# Mutating a nanobody against a bacterial cupin domain-containing protein

The target is a bacterial cupin domain-containing protein.

Target sequence: MKAAGVSLVTQTLTLESVPFPIPGATPDGVMATLVNVDGDRGIVTTIIHIAPGARIPAHYHDDGAEAHYVIEGDFINGGQTLGPGAFVTHPKGVVHGPHESKTGCKILTLQTAYVDPANPDFHIAE

Starting nanobody, numbered sequentially along the chain: QVQLVESGGGLVQAGGSLRLSCAASGSIDNILSMGWYRQAPGKERELVAAIDFMGYTDYADSVKGRFTISRDNAKNTVYLQMNSLKPEDTAVYYCNFLAVRFGPDGSRSYSYWGKGTPVTVSS

Here is the predicted structure of the unmutated complex.
Amino acid sequence: MKAAGVSLVTQTLTLESVPFPIPGATPDGVMATLVNVDGDRGIVTTIIHIAPGARIPAHYHDDGAEAHYVIEGDFINGGQTLGPGAFVTHPKGVVHGPHESKTGCKILTLQTAYVDPANPDFHIAE
Amino acid sequence: QVQLVESGGGLVQAGGSLRLSCAASGSIDNILSMGWYRQAPGKERELVAAIDFMGYTDYADSVKGRFTISRDNAKNTVYLQMNSLKPEDTAVYYCNFLAVRFGPDGSRSYSYWGKGTPVTVSS
Repeated sequence: MKAAGVSLVTQTLTLESVPFPIPGATPDGVMATLVNVDGDRGIVTTIIHIAPGARIPAHYHDDGAEAHYVIEGDFINGGQTLGPGAFVTHPKGVVHGPHESKTGCKILTLQTAYVDPANPDFHIAE
Repeated sequence: QVQLVESGGGLVQAGGSLRLSCAASGSIDNILSMGWYRQAPGKERELVAAIDFMGYTDYADSVKGRFTISRDNAKNTVYLQMNSLKPEDTAVYYCNFLAVRFGPDGSRSYSYWGKGTPVTVSS
């Protein structure tokens, strides 16, 4: 992936979402929209959609930290229900999740240390 | 402009293996997904396997455990290792890249398709 050399303005509502088959997650339960990639700093920005009743298992990352901002719906993080406007961070190496939603949710996610999608940094811990 | 070129198709006996490759003829930035689709005569094109920008994979039920998708980020190349092939796997296999171009006036998604590589599995 290539870093942008200019300021970016993105209308995310027109961007295509794809199935995001996170290991151990509910089949067909998670979609993602790629918003930005800063390859030099290893930062990836996505919008994650968790379908009603879907679950992402508890997990950790060796190198990357995450931030989430709830755009809409209910984001259940480790049993805690979070609504729009909630902001969550997870340092590298810290087990977090499971992530769930009862009604479906949409979260803005920033991840650091994104360096090699051929070797994903996602480790199930449950 | 950018073209996807598949290779590795051909004729193989049931139980055999093939490895498909797909490479872009130029640079494609911000690849959201790379995938393999297939179309048998008289049937609709169906997803076989996909690998996304985070490296997560998705497979059609009919190929799980037999097919493996992988990618080489340095070359914008996607592979499909096909093992334990069955006559039902006979089809033309197409690769597909879905990418996003970011720009100051807005961002757009683009879909790229290969020409297809025929795979025939004889019984």

Every structure and every effect on binding described here was predicted by computer, not measured.

## Positions across the three CDRs

Step 1 was Y56M in CDR2. The starting nanobody could not be placed reliably on the target, so Y56 had no contacts to speak of. The mutant ranked lower and was dropped. Its placement was just as uncertain, which left no structural explanation.

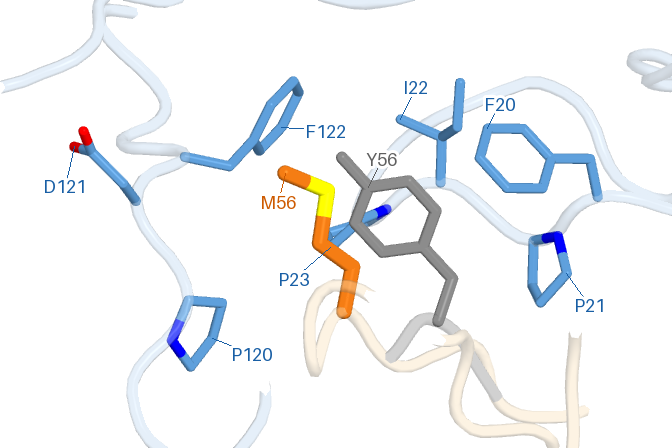
Y56M near target F20 to P23 and P120 to F122, with the old side chain in gray, the new one in orange and target residues in blue. Dashes in these pictures mark polar contacts in a single prediction; a bond that most other predictions lack is treated as absent in the text.

Step 2 tried G103S in CDR3, where the glycine likewise had no dependable contacts. The predicted effect was positive, and this design became the parent, the one on which further mutations were made. It now had a defined position on the target, with S103 grazing target L8 and V9. Such light contact explains little, but serine is less flexible than glycine and may have steadied the loop.

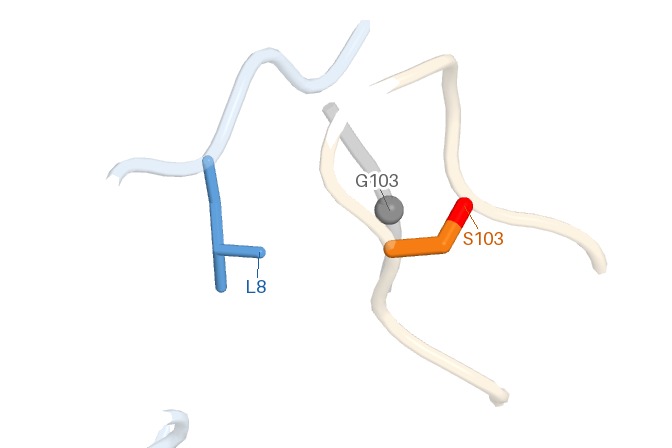
G103S beside target L8.

In step 3, S33V changed a CDR1 serine that only brushed target V18. It scored far below the parent, and the model could no longer settle on a complex. A branched side chain without a hydroxyl may have fitted poorly here.

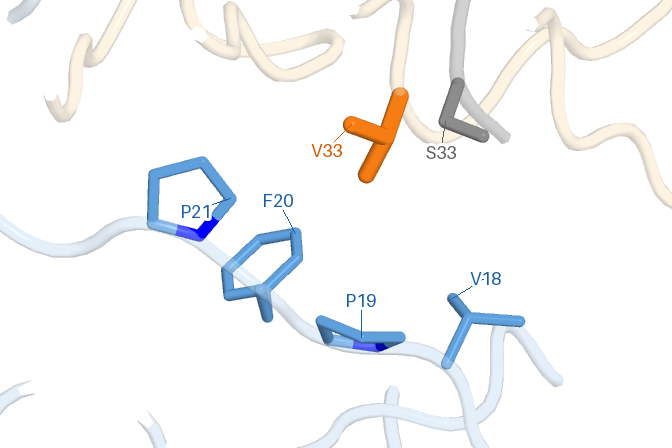
S33V with target V18, P19, F20 and P21.

Step 4 was F53L in CDR2. F53 lay against target F20, A32, L34 and T46, and its backbone hydrogen-bonded to target Y114. The mutation was predicted to be very damaging, and no reliable placement remained. In this parent, the aromatic ring probably filled the largely hydrophobic patch better than leucine could.

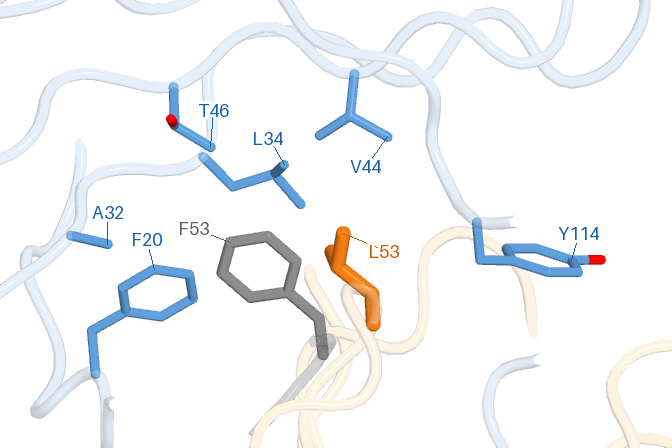
F53L among target F20, A32, L34, V44, T46 and Y114.

Step 5, S109R, replaced a CDR3 serine that rested on target E16 and hydrogen-bonded to its backbone. Affinity was expected to fall sharply, and the docking became uncertain. Arginine might seem a natural partner for glutamate, but a long side chain probably could not reproduce such a close approach to the main chain.

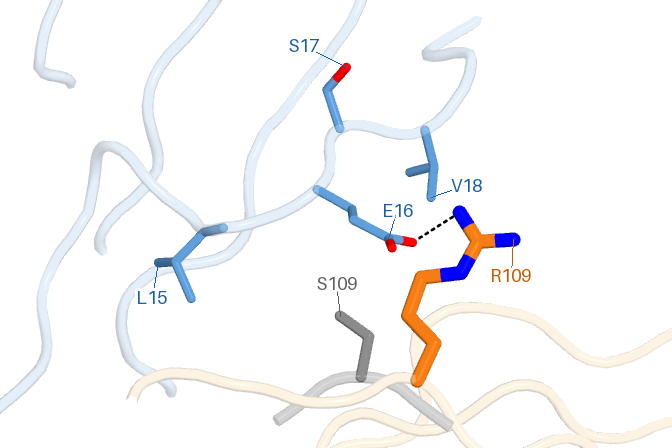
S109R alongside target L15 to V18.

Step 6 combined G55M+D58I+L98F. In CDR2, G55 skimmed target P117 and P120, while D58 lay on target P21, near the like charge of target D28. In CDR3, L98 contacted target E16 and V18. The trio ranked far lower and gave no trustworthy complex. All three replacements added hydrophobic bulk, so crowding was plausible, but no single one could be blamed.

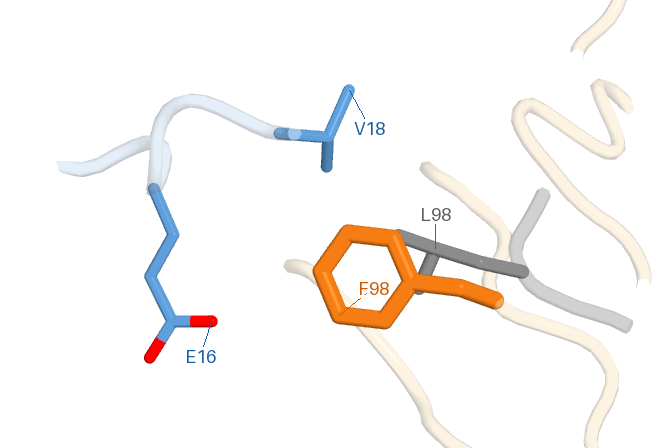
L98F, one of the three mutations, with target E16 and V18.

## CDR1 and CDR2 around target F20, P21 and P117

Step 7 brought together L32F+D52N+F53L. L32 in CDR1 touched target V18 and L34, D52 sat on target F20, and F53 occupied the patch described in step 4. The combination scored far above the parent and replaced it.

F32 reached target F20 and A32 as well as V18 and L34, N52 stayed on F20, and L53 packed only on L34. Elsewhere, binder M54 met target V44, binder V100 met target L34, and binder S107 formed a main-chain hydrogen bond with target Q11, although S109 stopped packing on target E16. The new ring at 32 may have taken over from the one lost at 53, and a neutral residue at 52 may have suited the aromatic F20 better. The credit belonged to the set, which included a mutation that had fared badly alone.

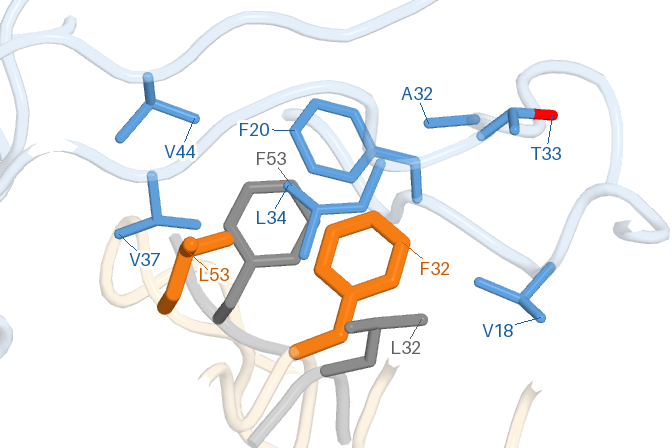
L32F and F53L with target V18, F20, A32, T33, L34, V37 and V44.

Step 8 was D58S, at the aspartate lying on target P21. Its predicted effect was negative. S58 kept that contact and F32 gained target T33 and T46, but in CDR3, F102 left target T10, P104 left target V9, and S103 lost a backbone hydrogen bond to target Q11. The cost may have come from that distant shift more than from the serine itself.

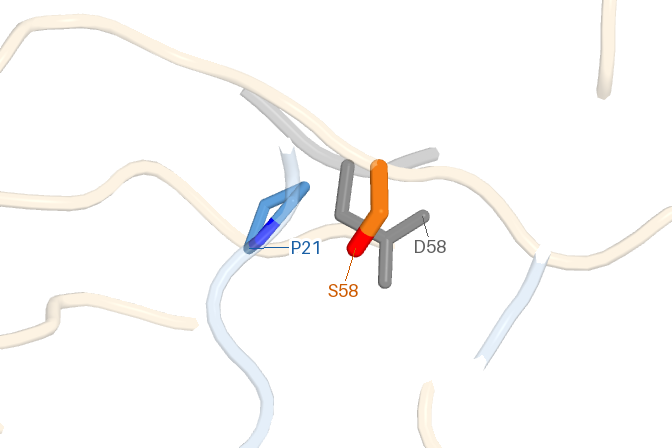
D58S next to target P21.

In step 9, G55Q put a side chain where glycine had only skimmed target P117 and P120. It ranked below the parent. Q55 lay along target P117 to P120 and hydrogen-bonded to the P117 backbone, but binder N73 lost P117, and V100 and F102 lost target L15 and T10. Making room for glutamine may have displaced the nanobody enough to outweigh the local gains.

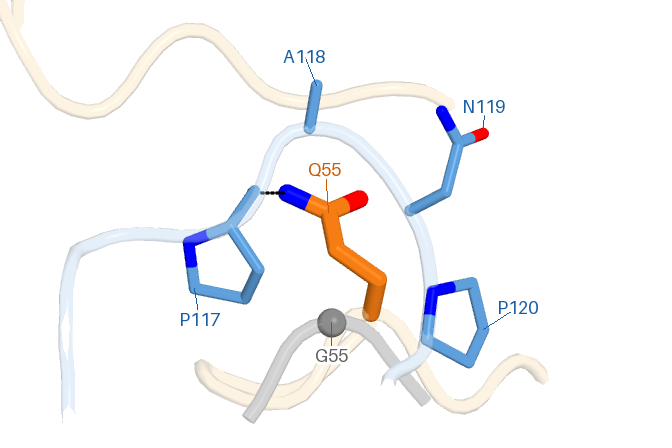
G55Q against target P117, A118, N119 and P120.

## CDR3 along the target's N-terminal stretch

Step 10 tested S107A. The serine hydrogen-bonded to the target Q11 backbone through both its hydroxyl and its main chain, made another main-chain bond to target T14, and touched target L15. This mutation was expected to reduce affinity. A107 packed on target T10 and L15 with none of those bonds, and binder S103 also lost its bond to Q11. The hydroxyl had probably helped hold the loop against this stretch.

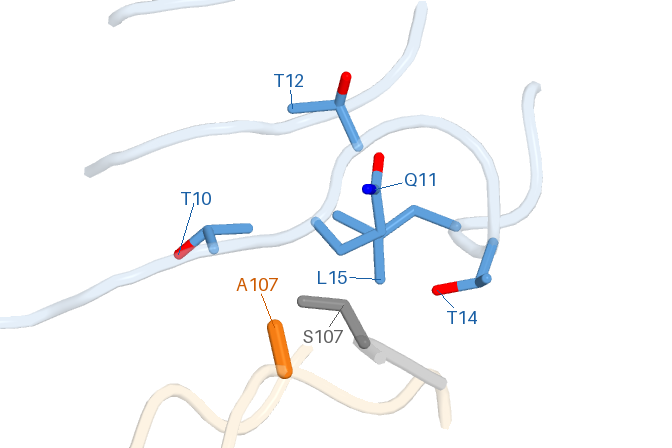
S107A with target T10, Q11, T12, T14 and L15.

Step 11, L98N, swapped a leucine resting on target V18 for a polar residue of similar size. It was predicted to be highly advantageous and was carried forward. N98 still touched V18. Binder S33 gained a hydrogen bond to the target P19 backbone, N30 reached target M1 and F32 reached target T33, while Y56 came off target F20 and P21, and F102 off T10. Asparagine may have let CDR1 settle closer, though its own contact did not explain the size of the gain.

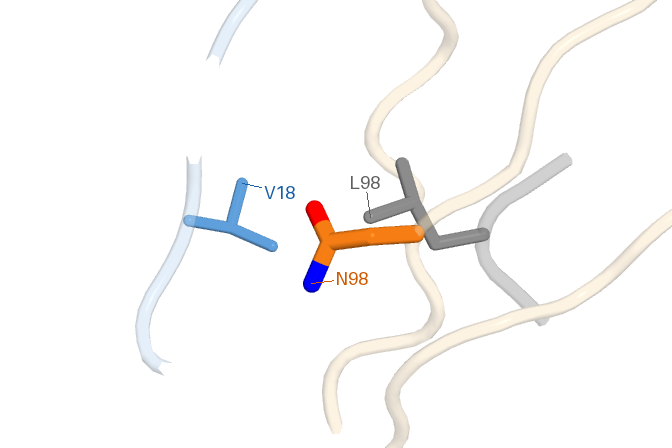
L98N beside target V18.

Step 12 was S107D. In the new parent, S107 packed on target T10 and hydrogen-bonded to it. The mutant scored below that parent, even though D107 kept both interactions. The contacts offered no explanation, but the cost of partly burying a charge is one possibility.

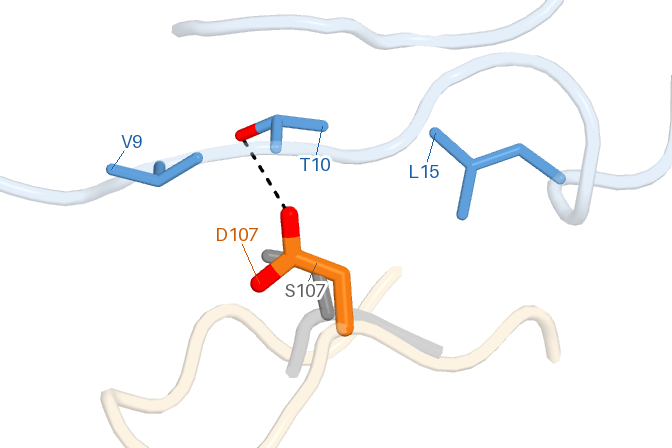
S107D near target V9, T10 and L15.

In step 13, R108K exchanged a residue that only grazed target L15. It was predicted to be tolerated, with essentially no change, and the parent was retained. K108 grazed L15 in the same way, and binder N30 slipped off target M1. Either positive side chain seemed to serve at this peripheral position.

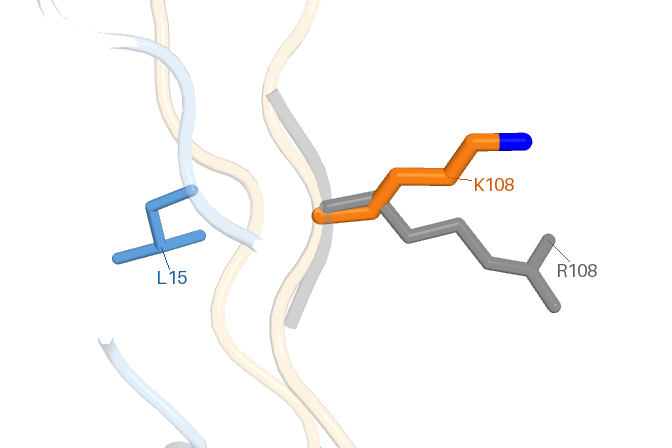
R108K with target L15.

## Contacts at target P21, M1 and E16

Step 14 returned to D58S, with the aspartate still on target P21 and the parent now carrying L98N. This time it was expected to enhance affinity, and it was kept. S58 remained on P21, and framework residue L47 picked up target P19. A smaller, neutral side chain may have allowed a closer fit once L98N had adjusted the interface, which would account for the different result in step 8.

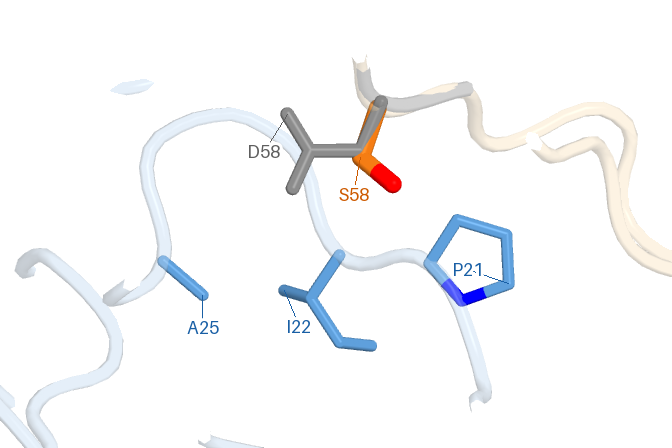
D58S with target P21, I22 and A25.

Step 15 was N30I in CDR1, where the asparagine made only glancing contact with target M1, L34 and V37. The predicted effect was strongly negative. I30 packed on M1 and L34, and binder L53 also gained L34, but S33 lost its hydrogen bond to the target P19 backbone and Y56 stopped packing on target D121. The extra hydrophobic contact may have pulled the loops away from more useful interactions.

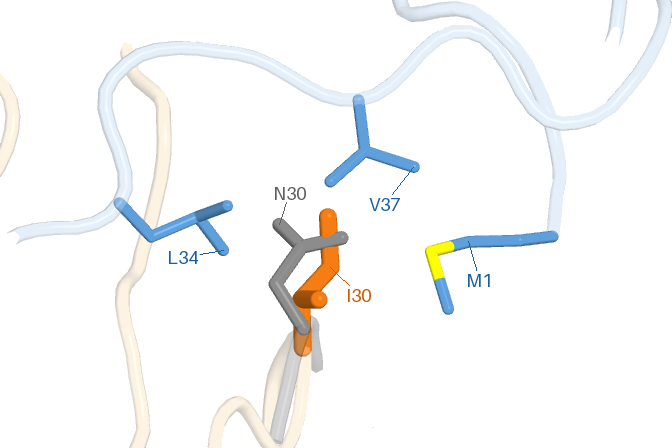
N30I among target M1, L34 and V37.

Step 16, S109D, altered the serine that packed on target E16 and bonded to its backbone. The design ranked far lower. D109 kept both interactions and added target L15, while binder L47, L53 and P104 lost target P19, M1 and V6, respectively. Repulsion from E16 was plausible, but since arginine had also fared badly, size or charge of either sign may have been the problem.

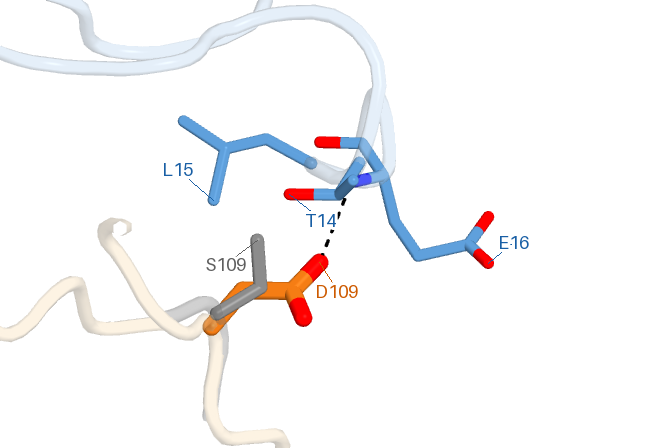
S109D beside target T14, L15 and E16.

In step 17, A50K replaced a CDR2 alanine nestled against target P21. It was predicted to be severely damaging, and the nanobody no longer docked convincingly. There was probably no room for a long, charged side chain where a methyl group had met the proline ring.

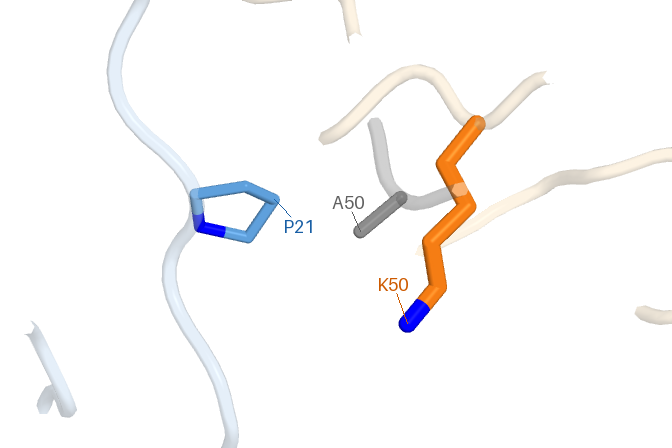
A50K at target P21.

Step 18 tried S109P, again at the serine bonded to the target E16 backbone. It scored far below the parent. P109 still touched E16, but the hydrogen bond was gone and binder P104 lost target L8. Proline has neither a hydroxyl nor a backbone NH to donate, and its rigidity may also have distorted CDR3.

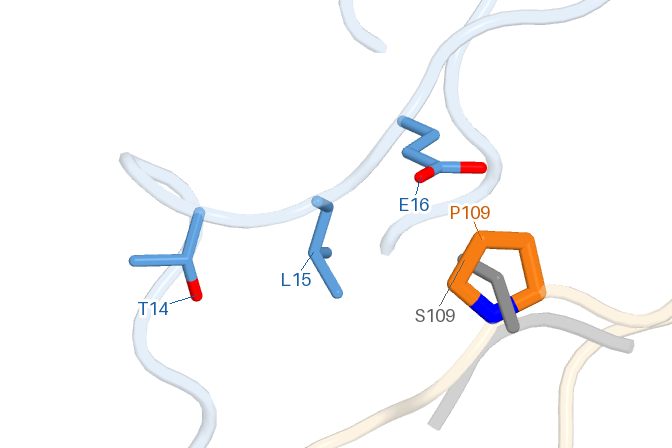
S109P with target T14, L15 and E16.

## The whole interface

The best design came from step 14 and carried L32F+D52N+F53L+D58S+L98N+G103S. It ranked far above the starting nanobody, and its interface was predicted with confidence.

Final sequence: QVQLVESGGGLVQAGGSLRLSCAASGSIDNIFSMGWYRQAPGKERELVAAINLMGYTSYADSVKGRFTISRDNAKNTVYLQMNSLKPEDTAVYYCNFNAVRFSPDGSRSYSYWGKGTPVTVSS

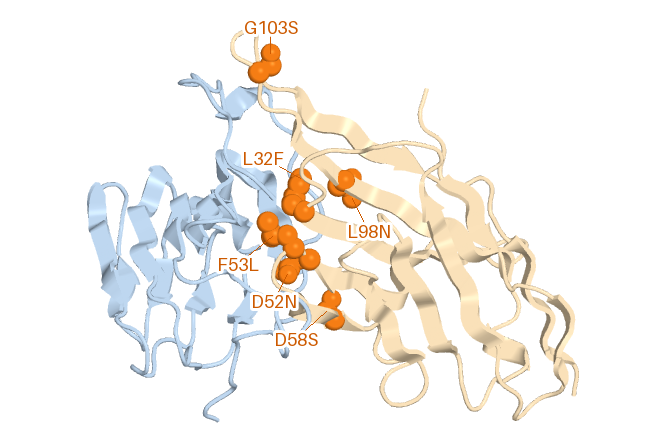
The final complex, with the target in pale blue, the binder in pale orange and side chains that differ from the start as orange spheres.

## What this target wants from a binder

The predictions favored hydrophobic cover around target F20 and L34. Binder F32 spanned target V18, F20, T33 and L34, with L53 and M54 also on F20, and V100 and F102 on L34. Leucine at 53 was favored only alongside F32 and N52. Y56 covered target I22, P23 and P120 to F122, while P104 rested on target V6 and L8.

Around target P21, the preferred residues were small or neutral: A50, N52 and, once N98 was present, S58. Compact polar side chains were also favored along the target's N-terminal stretch, with N98 on V18 and serines at 33, 107 and 109 hydrogen-bonding to the P19 backbone, T10 and the E16 backbone, respectively. Serine was preferred to glycine at 103.

The predictions argued against replacing those serines, adding bulk at 50 or 55, or putting isoleucine at 30. More contacts at the mutated residue did not ensure a higher rank, and a mutation's predicted effect could reverse when the parent changed.